The target is a DUF222 domain-containing protein.

Target sequence: MNFPLADLRGVVDLLGDTLGPAVGGEAQRVMSHRELVDALAVVERLGRITDAARLALAGEVGRRADSEFGDDAITAQFGCWSAQELVERTTLVSSSTARARLRDAKAITGRVTLTGQTRPAPLEHVRAALAAGRLSADALTTIVDALRPLQGRCSVDELEAAEFELVGAAVGDAEAPACGIHELKVMATTWALFLDPDGAPR

Starting minibinder sequence: MRDVEIVSVLVRRNRDSPYSTVIAFVRDLDTGRLSYYRFRYNRDTDTVEAVDREDLSDEEKEFFDELADEILEELR

Computed backbone of the complex, before any changes:
């Protein structure tokens, strides 16, 4: 499946012709209470899908900026010192935003080994939920901040178990709806303390 | 509970269901080994049951029954 750049440009044009004028004309003022609440959810879903794309693309920039590529690195080809500079120059976000995107993107970016084999992302459950448009930015930050420091400090299976449960709590399942961000943070902290290498049996 | 200690309990509640998902974190007092187990709390019957368990020995069933009783006390 190819990246749908042409389709994406079409969607941007469509929204620019429809949503932009609606907002500029304050069309939300005539919405019923139900319609307004529904619109909040729909627009949030759109934002989550675009957030997933932002991270995926930043991750690919980071991968192509690796020093192993030398003069073929994307940074060298575009006259940048770093992946962060390339992201900043292209998107015009702050340096802190570009750095955060690249850091979070590493957690959800697959690796390619020396033999050309692909490896799943370090946080594959997070990557899948993000790609499905189901994970809020706050939930992403909460889970990544709790689990990334634990890589190499606990077993892969333990890390995956924590990731699976935290993502399930964040997006909801048949057993329970999505929890709020405060509750998610408590859960993430509990898992991180449980997996602390100083306290875990080996 | 003979040889384990409950370190913490996480609960996911559902306002539209009597069931809550419970994860209990326990420490083996003899080995120091940490483990976690999934349970389900039913607020209509005020009971806790281990989930995702099949083919348990009688000893294993007793262990989870005793752990479930301790979890129930934690939830009160």
């Amino acid at each position: 499946m190819n990246f749908p750049l042409a389709d994406l440009r079409g969607v941007v044009d469509l929204l620019g012709d429809t949503l932009g004028p609606a907002v500029g004309g304050e069309a939300q003022r005539v919405m019923s209470h139900r319609e307004l609440v529904d619109a909040l959810a729909v627009v949030e879903r759109l934002g989550r899908i675009t957030d997933a794309a932002r991270l995926a693309l930043a991750g690919e920039v980071g991968r192509r900026a690796d020093s192993e590529f030398g003069d073929d690195a994307i940074t060298a080809q575009f006259g940048c010192w770093s992946a962060q500079e390339l992201v900043e120059r292209t998107t015009l976000v702050s340096s802190s935003t570009a750095r955060a995107r690249l850091r979070d993107a590493k957690a959800i970016t697959g690796r390619v080994t020396l033999t050309g084999q692909t490896r799943p992302a370090p946080l594959e459950h997070v990557r899948a939920a993000l790609a499905a448009g189901r994970l809020s930015a706050d939930a992403l930050t909460t889970i990544v901040d709790a689990l990334r420091p634990l890589q190499g400090r606990c077993s892969v299976d333990e890390l995956e178990a924590a990731e699976f449960e935290l993502v399930g709590a964040a997006v909801g399942d048949a057993e329970a709806p999505a929890c709020g961000i405060h509750e998610l943070k408590v859960m993430a902290t509990t898992w991180a303390l449980f997996l602390d290498p100083d306290g875990a049996p080996r | 509970m003979r040889d384990v200690e409950i370190v913490s309990v996480l609960v996911r509640r559902n306002r539209d269901s009597p069931y809550s998902t419970v994860i209990a974190f326990v420490r083996d007092l003899d080995t120091g080994r940490l483990s976690y187990y999934r349970f389900r709390y039913n607020r209509d019957t005020d009971t806790v049951e281990a989930v995702d368990r099949e083919d348990l020995s009688d000893e294993e069933k007793e262990f989870f029954d005793e752990l479930a009783d301790e979890i129930l006390e934690e939830l009160r």

All structures and binding effects described here come from computation, not from measurement.

## Step 1: G32D

The binder substitution G32D leaves predicted affinity essentially unchanged. Position 32 sits in the third strand, and neither glycine nor aspartate makes steady contact with the target, so the added charge has no evident partner. The starting design remains the template, the best design so far, on which each step builds.

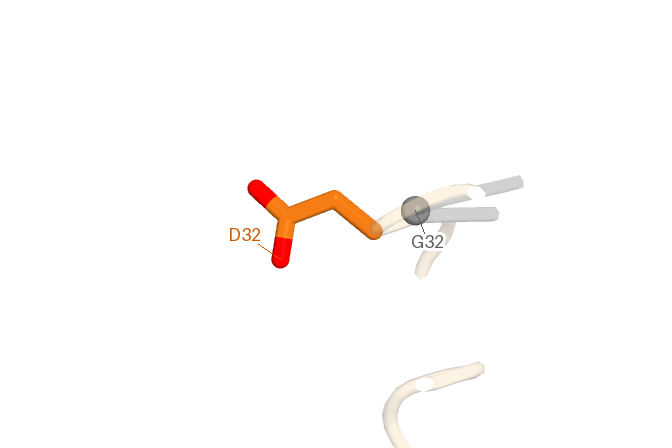
G32D, with no target residue near enough to draw; close-ups show the old side chain in gray, the new one in orange and target residues in blue. Here and below, any dashes link polar atoms that lie close in one sampled model; a bond that most other predictions lack is treated as absent in the text.

## Step 2: R12S

With R12S, the modelled interaction gets much weaker. In the template, this first-strand arginine hydrogen-bonds to the backbone of target G168 and A176, lies against A169, A176 and M187, and forms a salt bridge with D173. The serine variant cannot be placed on the target with confidence. Serine is probably too short to replace either the arginine's aliphatic stem or its charged tip, and R12 stays.

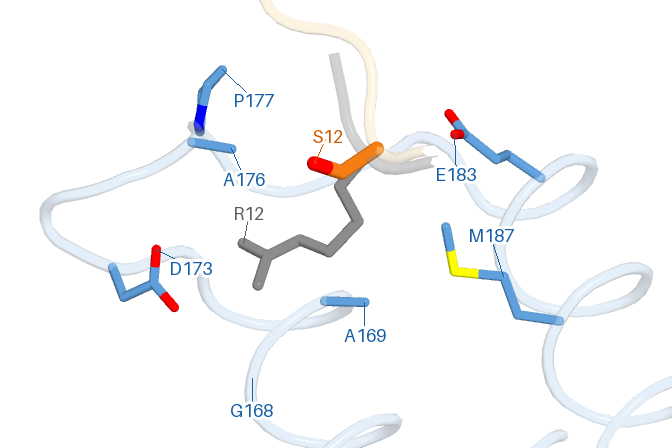
R12S laid onto the template's pose, with target residues including G168, A169, D173, A176 and M187.

## Step 3: S8T

S8T makes no real difference to the prediction. The first-strand serine only grazes target T190, and threonine does the same. An extra methyl group apparently adds too little reach to matter, so the template keeps serine.

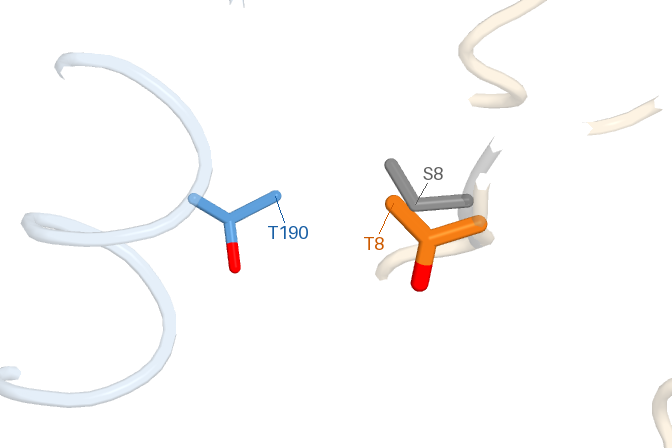
S8T beside target T190.

## Step 4: R13K and Y19D

Together, R13K and Y19D leave predicted affinity about level. In the binder's loop, R13 brushes target A176 and P177, while lysine brushes A176 and E183. In the second strand, aspartate gives up the tyrosine's marginal contact with target E175. Binder R12 also stops packing against A176, and binder R40 loses its salt bridge to E175, with no apparent net cost. Neither substitution is kept.

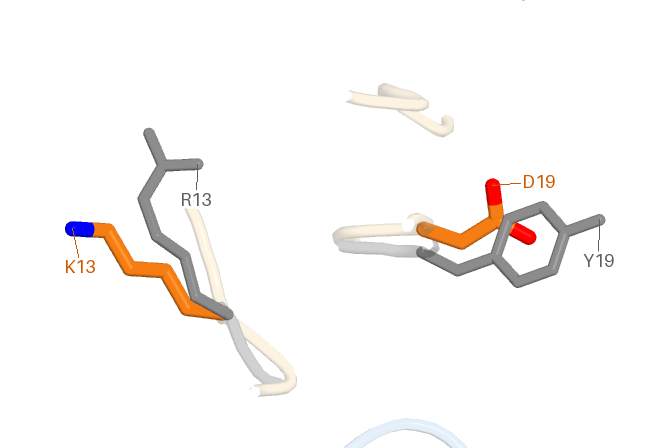
R13K and Y19D, with no target residue close enough to draw.

## Step 5: L34K

L34K comes out ahead in the prediction. The third-strand leucine rests against target F194, a helical residue. Lysine preserves that packing and adds a hydrogen bond to the F194 backbone. The likely advantage is that its methylene chain can do the leucine's job while its amino group reaches a carbonyl oxygen. This variant becomes the template.

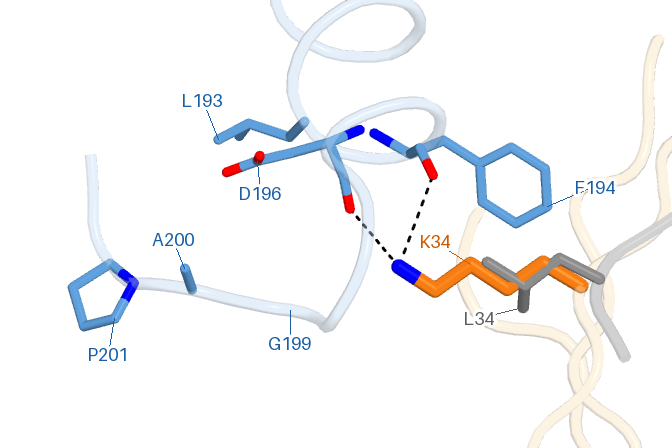
L34K with target L193, F194, D196 and nearby residues.

## Step 6: Y19R

The modelled interaction is much the same after Y19R. Neither tyrosine nor arginine holds a steady target contact in this comparison. With aspartate also tolerated in step 4, position 19 seems to lie outside the working interface. The template is unchanged.

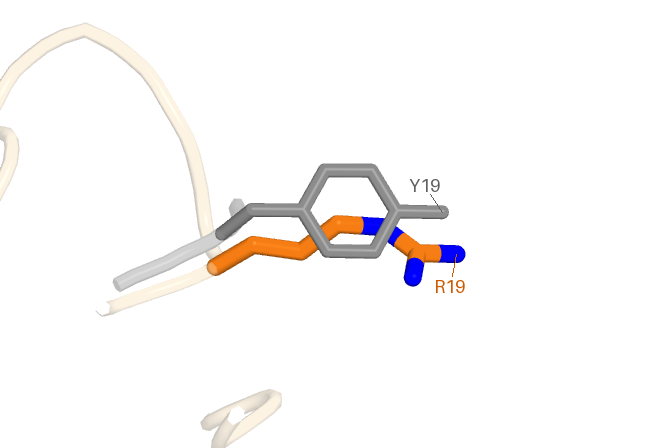
Y19R, with no target residue within drawing range.

## Step 7: K34E and R38G

Predicted affinity is far lower when K34E is combined with R38G, and no reliable pose emerges. In the template, K34 packs against and hydrogen-bonds to target F194, while R38, on the same strand, pairs with target E165. Glutamate cannot donate the lysine's hydrogen bond, and glycine has no side chain to form a salt bridge. Either loss could matter, and this step cannot separate them. Both substitutions are dropped.

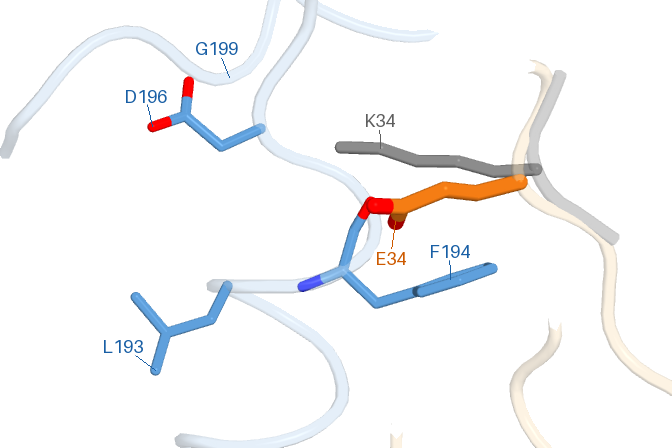
K34E laid onto the template's pose, with target L193, F194, D196 and G199.

## Step 8: R38K

R38K makes the modelled interaction stronger. Arginine forms a salt bridge with target E165, whereas lysine pairs with both E165 and the loop residue E175. Binder R12 gains a salt bridge to E175 as well. Lysine may simply fit better between these acidic side chains while keeping the positive charge. K38 joins the template.

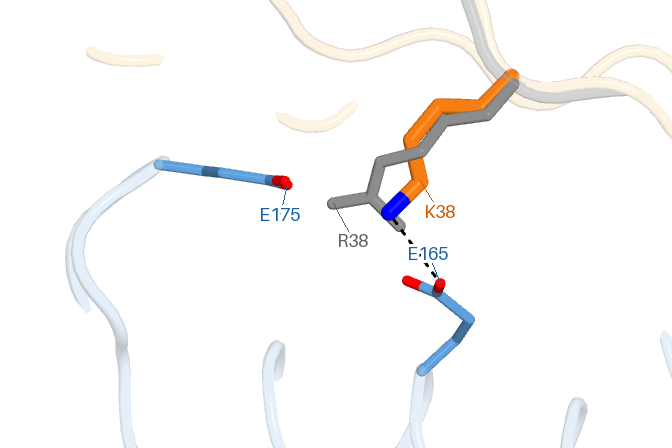
R38K with target E165 and E175.

## Step 9: V51I

V51I neither gains nor loses appreciably in the prediction. This binder loop position has no steady target contact with either side chain. The salt bridges from binder R12 and K38 to target E175 disappear, however, which suggests that they are dispensable and may not fully explain the previous step's gain. Valine stays in the template.

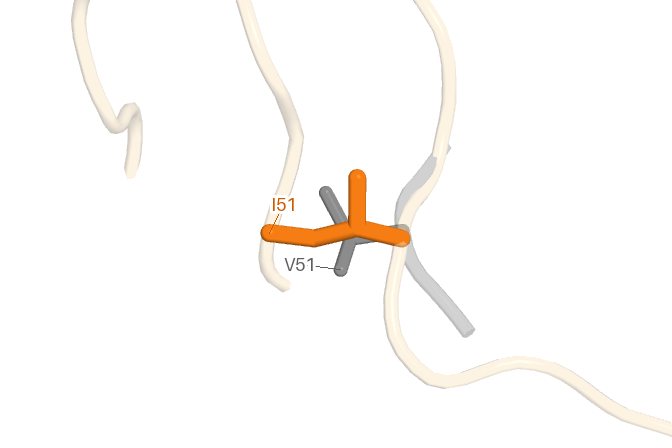
V51I, with no target residue near enough to show.

## Step 10: R12V

R12V comes out behind in the prediction. Valine still packs against target M187, but loses the arginine's backbone hydrogen bonds, its packing on A169 and A176, and its salt bridges to D173 and E175. Binder N14, T21 and I23 lose contacts too, and new packing by binder Y36 and K38 against target E165 does not compensate. Taken with the serine result, this suggests that position 12 needs length and a charged, hydrogen-bonding tip. Arginine is retained.

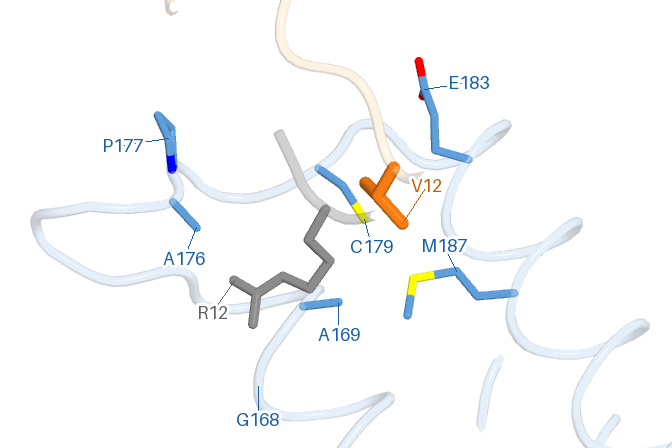
R12V with target residues including G168, A169, A176, P177 and M187.

## Step 11: T21V and I23Q

Predicted affinity is higher with T21V and I23Q, both in the second strand. T21 hydrogen-bonds to target E175, and the similarly sized valine packs against it instead. I23 packs against target E165 and W191, whereas glutamine only skims E165, M187 and W191. Elsewhere, binder Y36 trades packing on target A161 for E165, and binder R12 loses its salt bridge to E175. These contacts do not readily explain the gain, and neither substitution can be credited alone. Both enter the template.

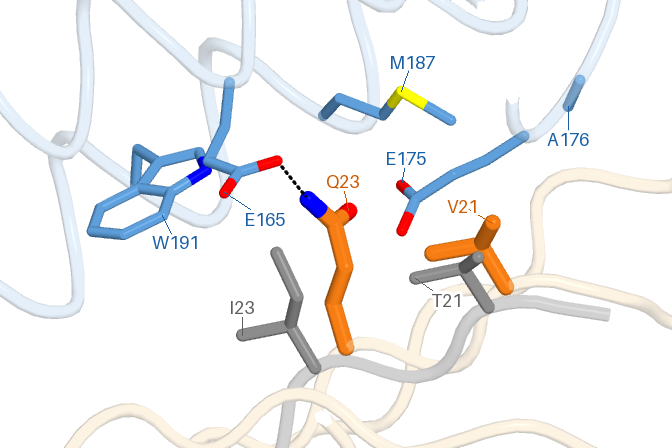
T21V and I23Q with target E165, E175, A176, M187 and W191.

## Step 12: K38L

The modelled interaction weakens with K38L. Lysine's salt bridges to target E165 and E175 give way to a glancing contact between leucine and E165, and binder K34 loses its hydrogen bond to the target's F194 backbone. A hydrocarbon side chain cannot balance the carboxylates here, which is the likely cause. The template keeps K38.

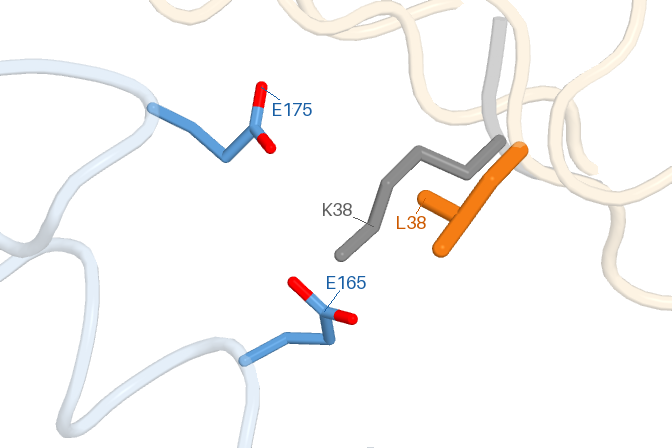
K38L with target E165 and E175.

## Step 13: S8Y and V51I

S8Y paired with V51I raises predicted affinity. Where serine scarcely reaches target T190, tyrosine lies against T190, L193 and F194 on the helix surface. Position 51 only brushes target E175, before and after.

Other contacts rearrange. Binder R12 swaps its backbone hydrogen bond to target G168 for one to P177, and binder N14 loses its packing on A176. Binder K38 gains packing against E165 but releases E175, which now pairs with binder R40.

Since V51I alone was neutral on an earlier template, the tyrosine probably accounts for the gain, covering a largely hydrophobic patch that serine and threonine are too small to reach. Both substitutions are carried forward.

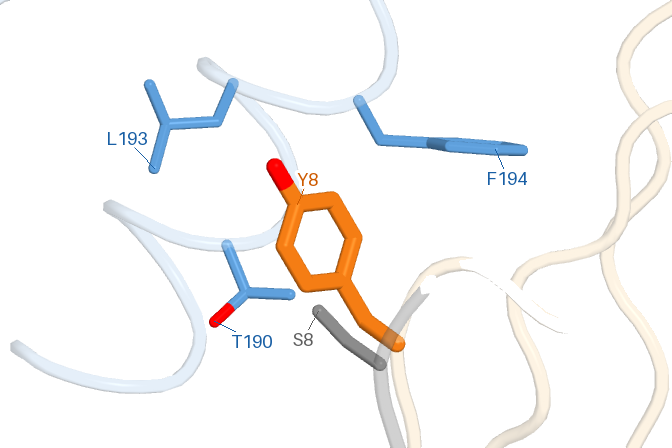
S8Y with target T190, L193 and F194.

## Step 14: F25M and K34Y

The variant with F25M and K34Y falls far behind in the prediction. In the second strand, methionine contacts the same target residues as phenylalanine: T190, W191 and F194. Y34 packs against L193 and F194, but the lysine's hydrogen bonds to the F194 and L195 backbone are gone.

The pose shifts, moving binder Y8 off L193 and F194 and onto V186 and M187, while binder L10 leaves T190 for C179. Y34 may be competing with Y8 for the same patch, although losing the rigid ring at position 25 could also contribute. Neither substitution is adopted.

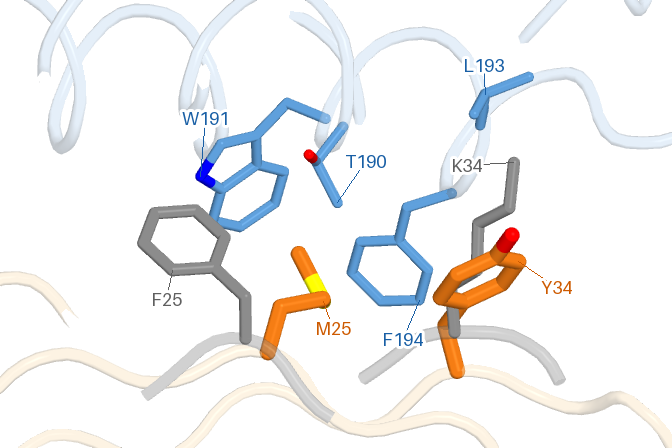
F25M and K34Y, with the old binder laid onto the new pose, beside target T190, W191, L193 and F194.

## Step 15: L10V and K34L

With L10V and K34L, predicted affinity is much lower. In the first strand, L10 spans target M187 and T190, while the shorter valine reaches only M187. L34 packs against L193 and F194 without the lysine's backbone hydrogen bonds.

Again the pose shifts. Binder Y8 leaves T190, L193 and F194 for V186, and new contacts from binder R12 to target G168 and binder V21 to target A176 do not make up for it. The resemblance to step 14 suggests that K34 helps hold the binder in register, but L10V may share responsibility. The template stands.

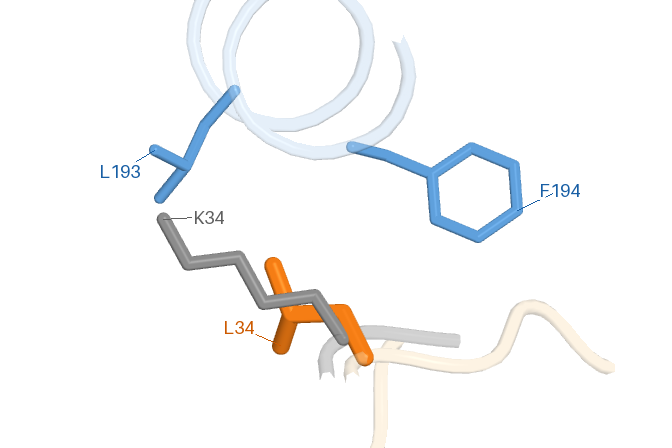
K34L, with the old binder laid onto the new pose, beside target L193 and F194.

## Step 16: V7I and K38F

The modelled interaction becomes far weaker with V7I and K38F, and the binder's placement is no longer dependable. In the template, first-strand V7 makes only slight contact with target F194, while K38 both packs against and forms a salt bridge with target E165. Putting a bulky, uncharged ring beside that glutamate is the likelier problem, in line with K38L, though V7I is not tested alone. Both are discarded.

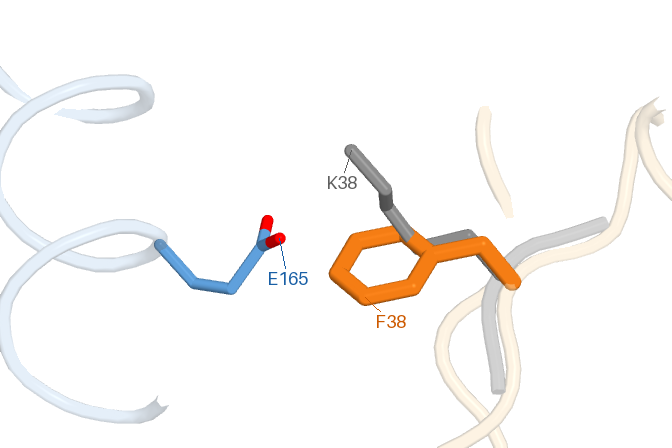
K38F laid onto the template's pose, beside target E165.

## Step 17: R15P

R15P has no appreciable effect on predicted affinity. The loop arginine has no steady target contact, whereas proline packs against target P177, and binder N14 regains its packing on A176. These additions at the edge of the interface bring no evident benefit, so the template is left as it is.

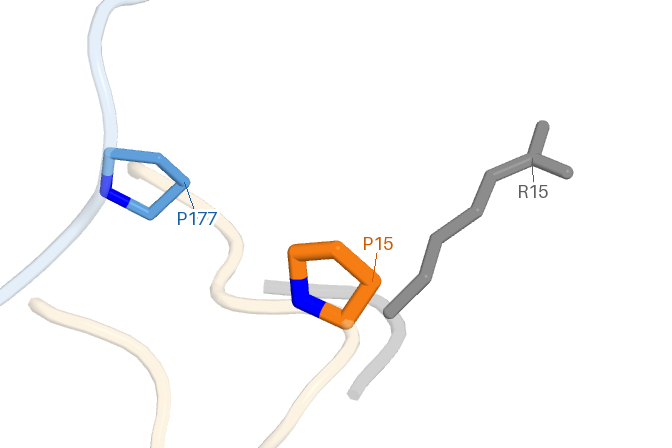
R15P beside target P177.

## What the target wants from a binder

The best design overall is the template from step 13, carrying S8Y, T21V, I23Q, L34K, R38K and V51I. Its predicted affinity is far higher than that of the starting design, and its interface is modelled with confidence.

Final sequence: MRDVEIVYVLVRRNRDSPYSVVQAFVRDLDTGRKSYYKFRYNRDTDTVEAIDREDLSDEEKEFFDELADEILEELR

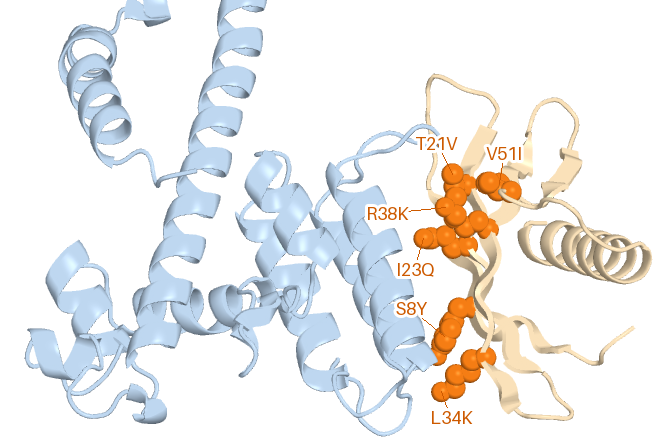
The final complex, with the target in pale blue, the binder in pale orange and side chains that differ from the start as orange spheres.

The predictions favor a binder whose strands cover the target's helical patch of M187, T190, W191, L193 and F194 with sizeable hydrophobic side chains. Binder Y8, L10 and F25 do this, with Y36 packing against W191 and hydrogen-bonding to E165. Position 8 appears to benefit from a large aromatic ring, while the case for L10 and F25 rests on their contacts and on paired substitutions. At the edge of the patch, lysine is favored at binder position 34, where it combines packing with hydrogen bonds to the backbone of target F194 and L195.

On the acidic side of the site, the predictions favor long, positively charged side chains. Binder R12 pairs with target D173, hydrogen-bonds to the backbone of A176 and P177, and packs against A169, A176 and M187. Position 38 needs a positive charge facing target E165, with lysine ahead of arginine. Binder R40 pairs with target E175, although salt bridges to that residue come and go at little predicted cost. Binder V21 and Q23 are favored as a pair, for reasons that remain unclear.

The changes to avoid, according to the predictions, are shortening R12, removing the charge at position 38, and giving up the hydrogen-bonding lysine at position 34. The substitutions tried at binder positions 13, 15, 19, 32 and 51 make little difference, so these look like poor places to seek higher predicted affinity.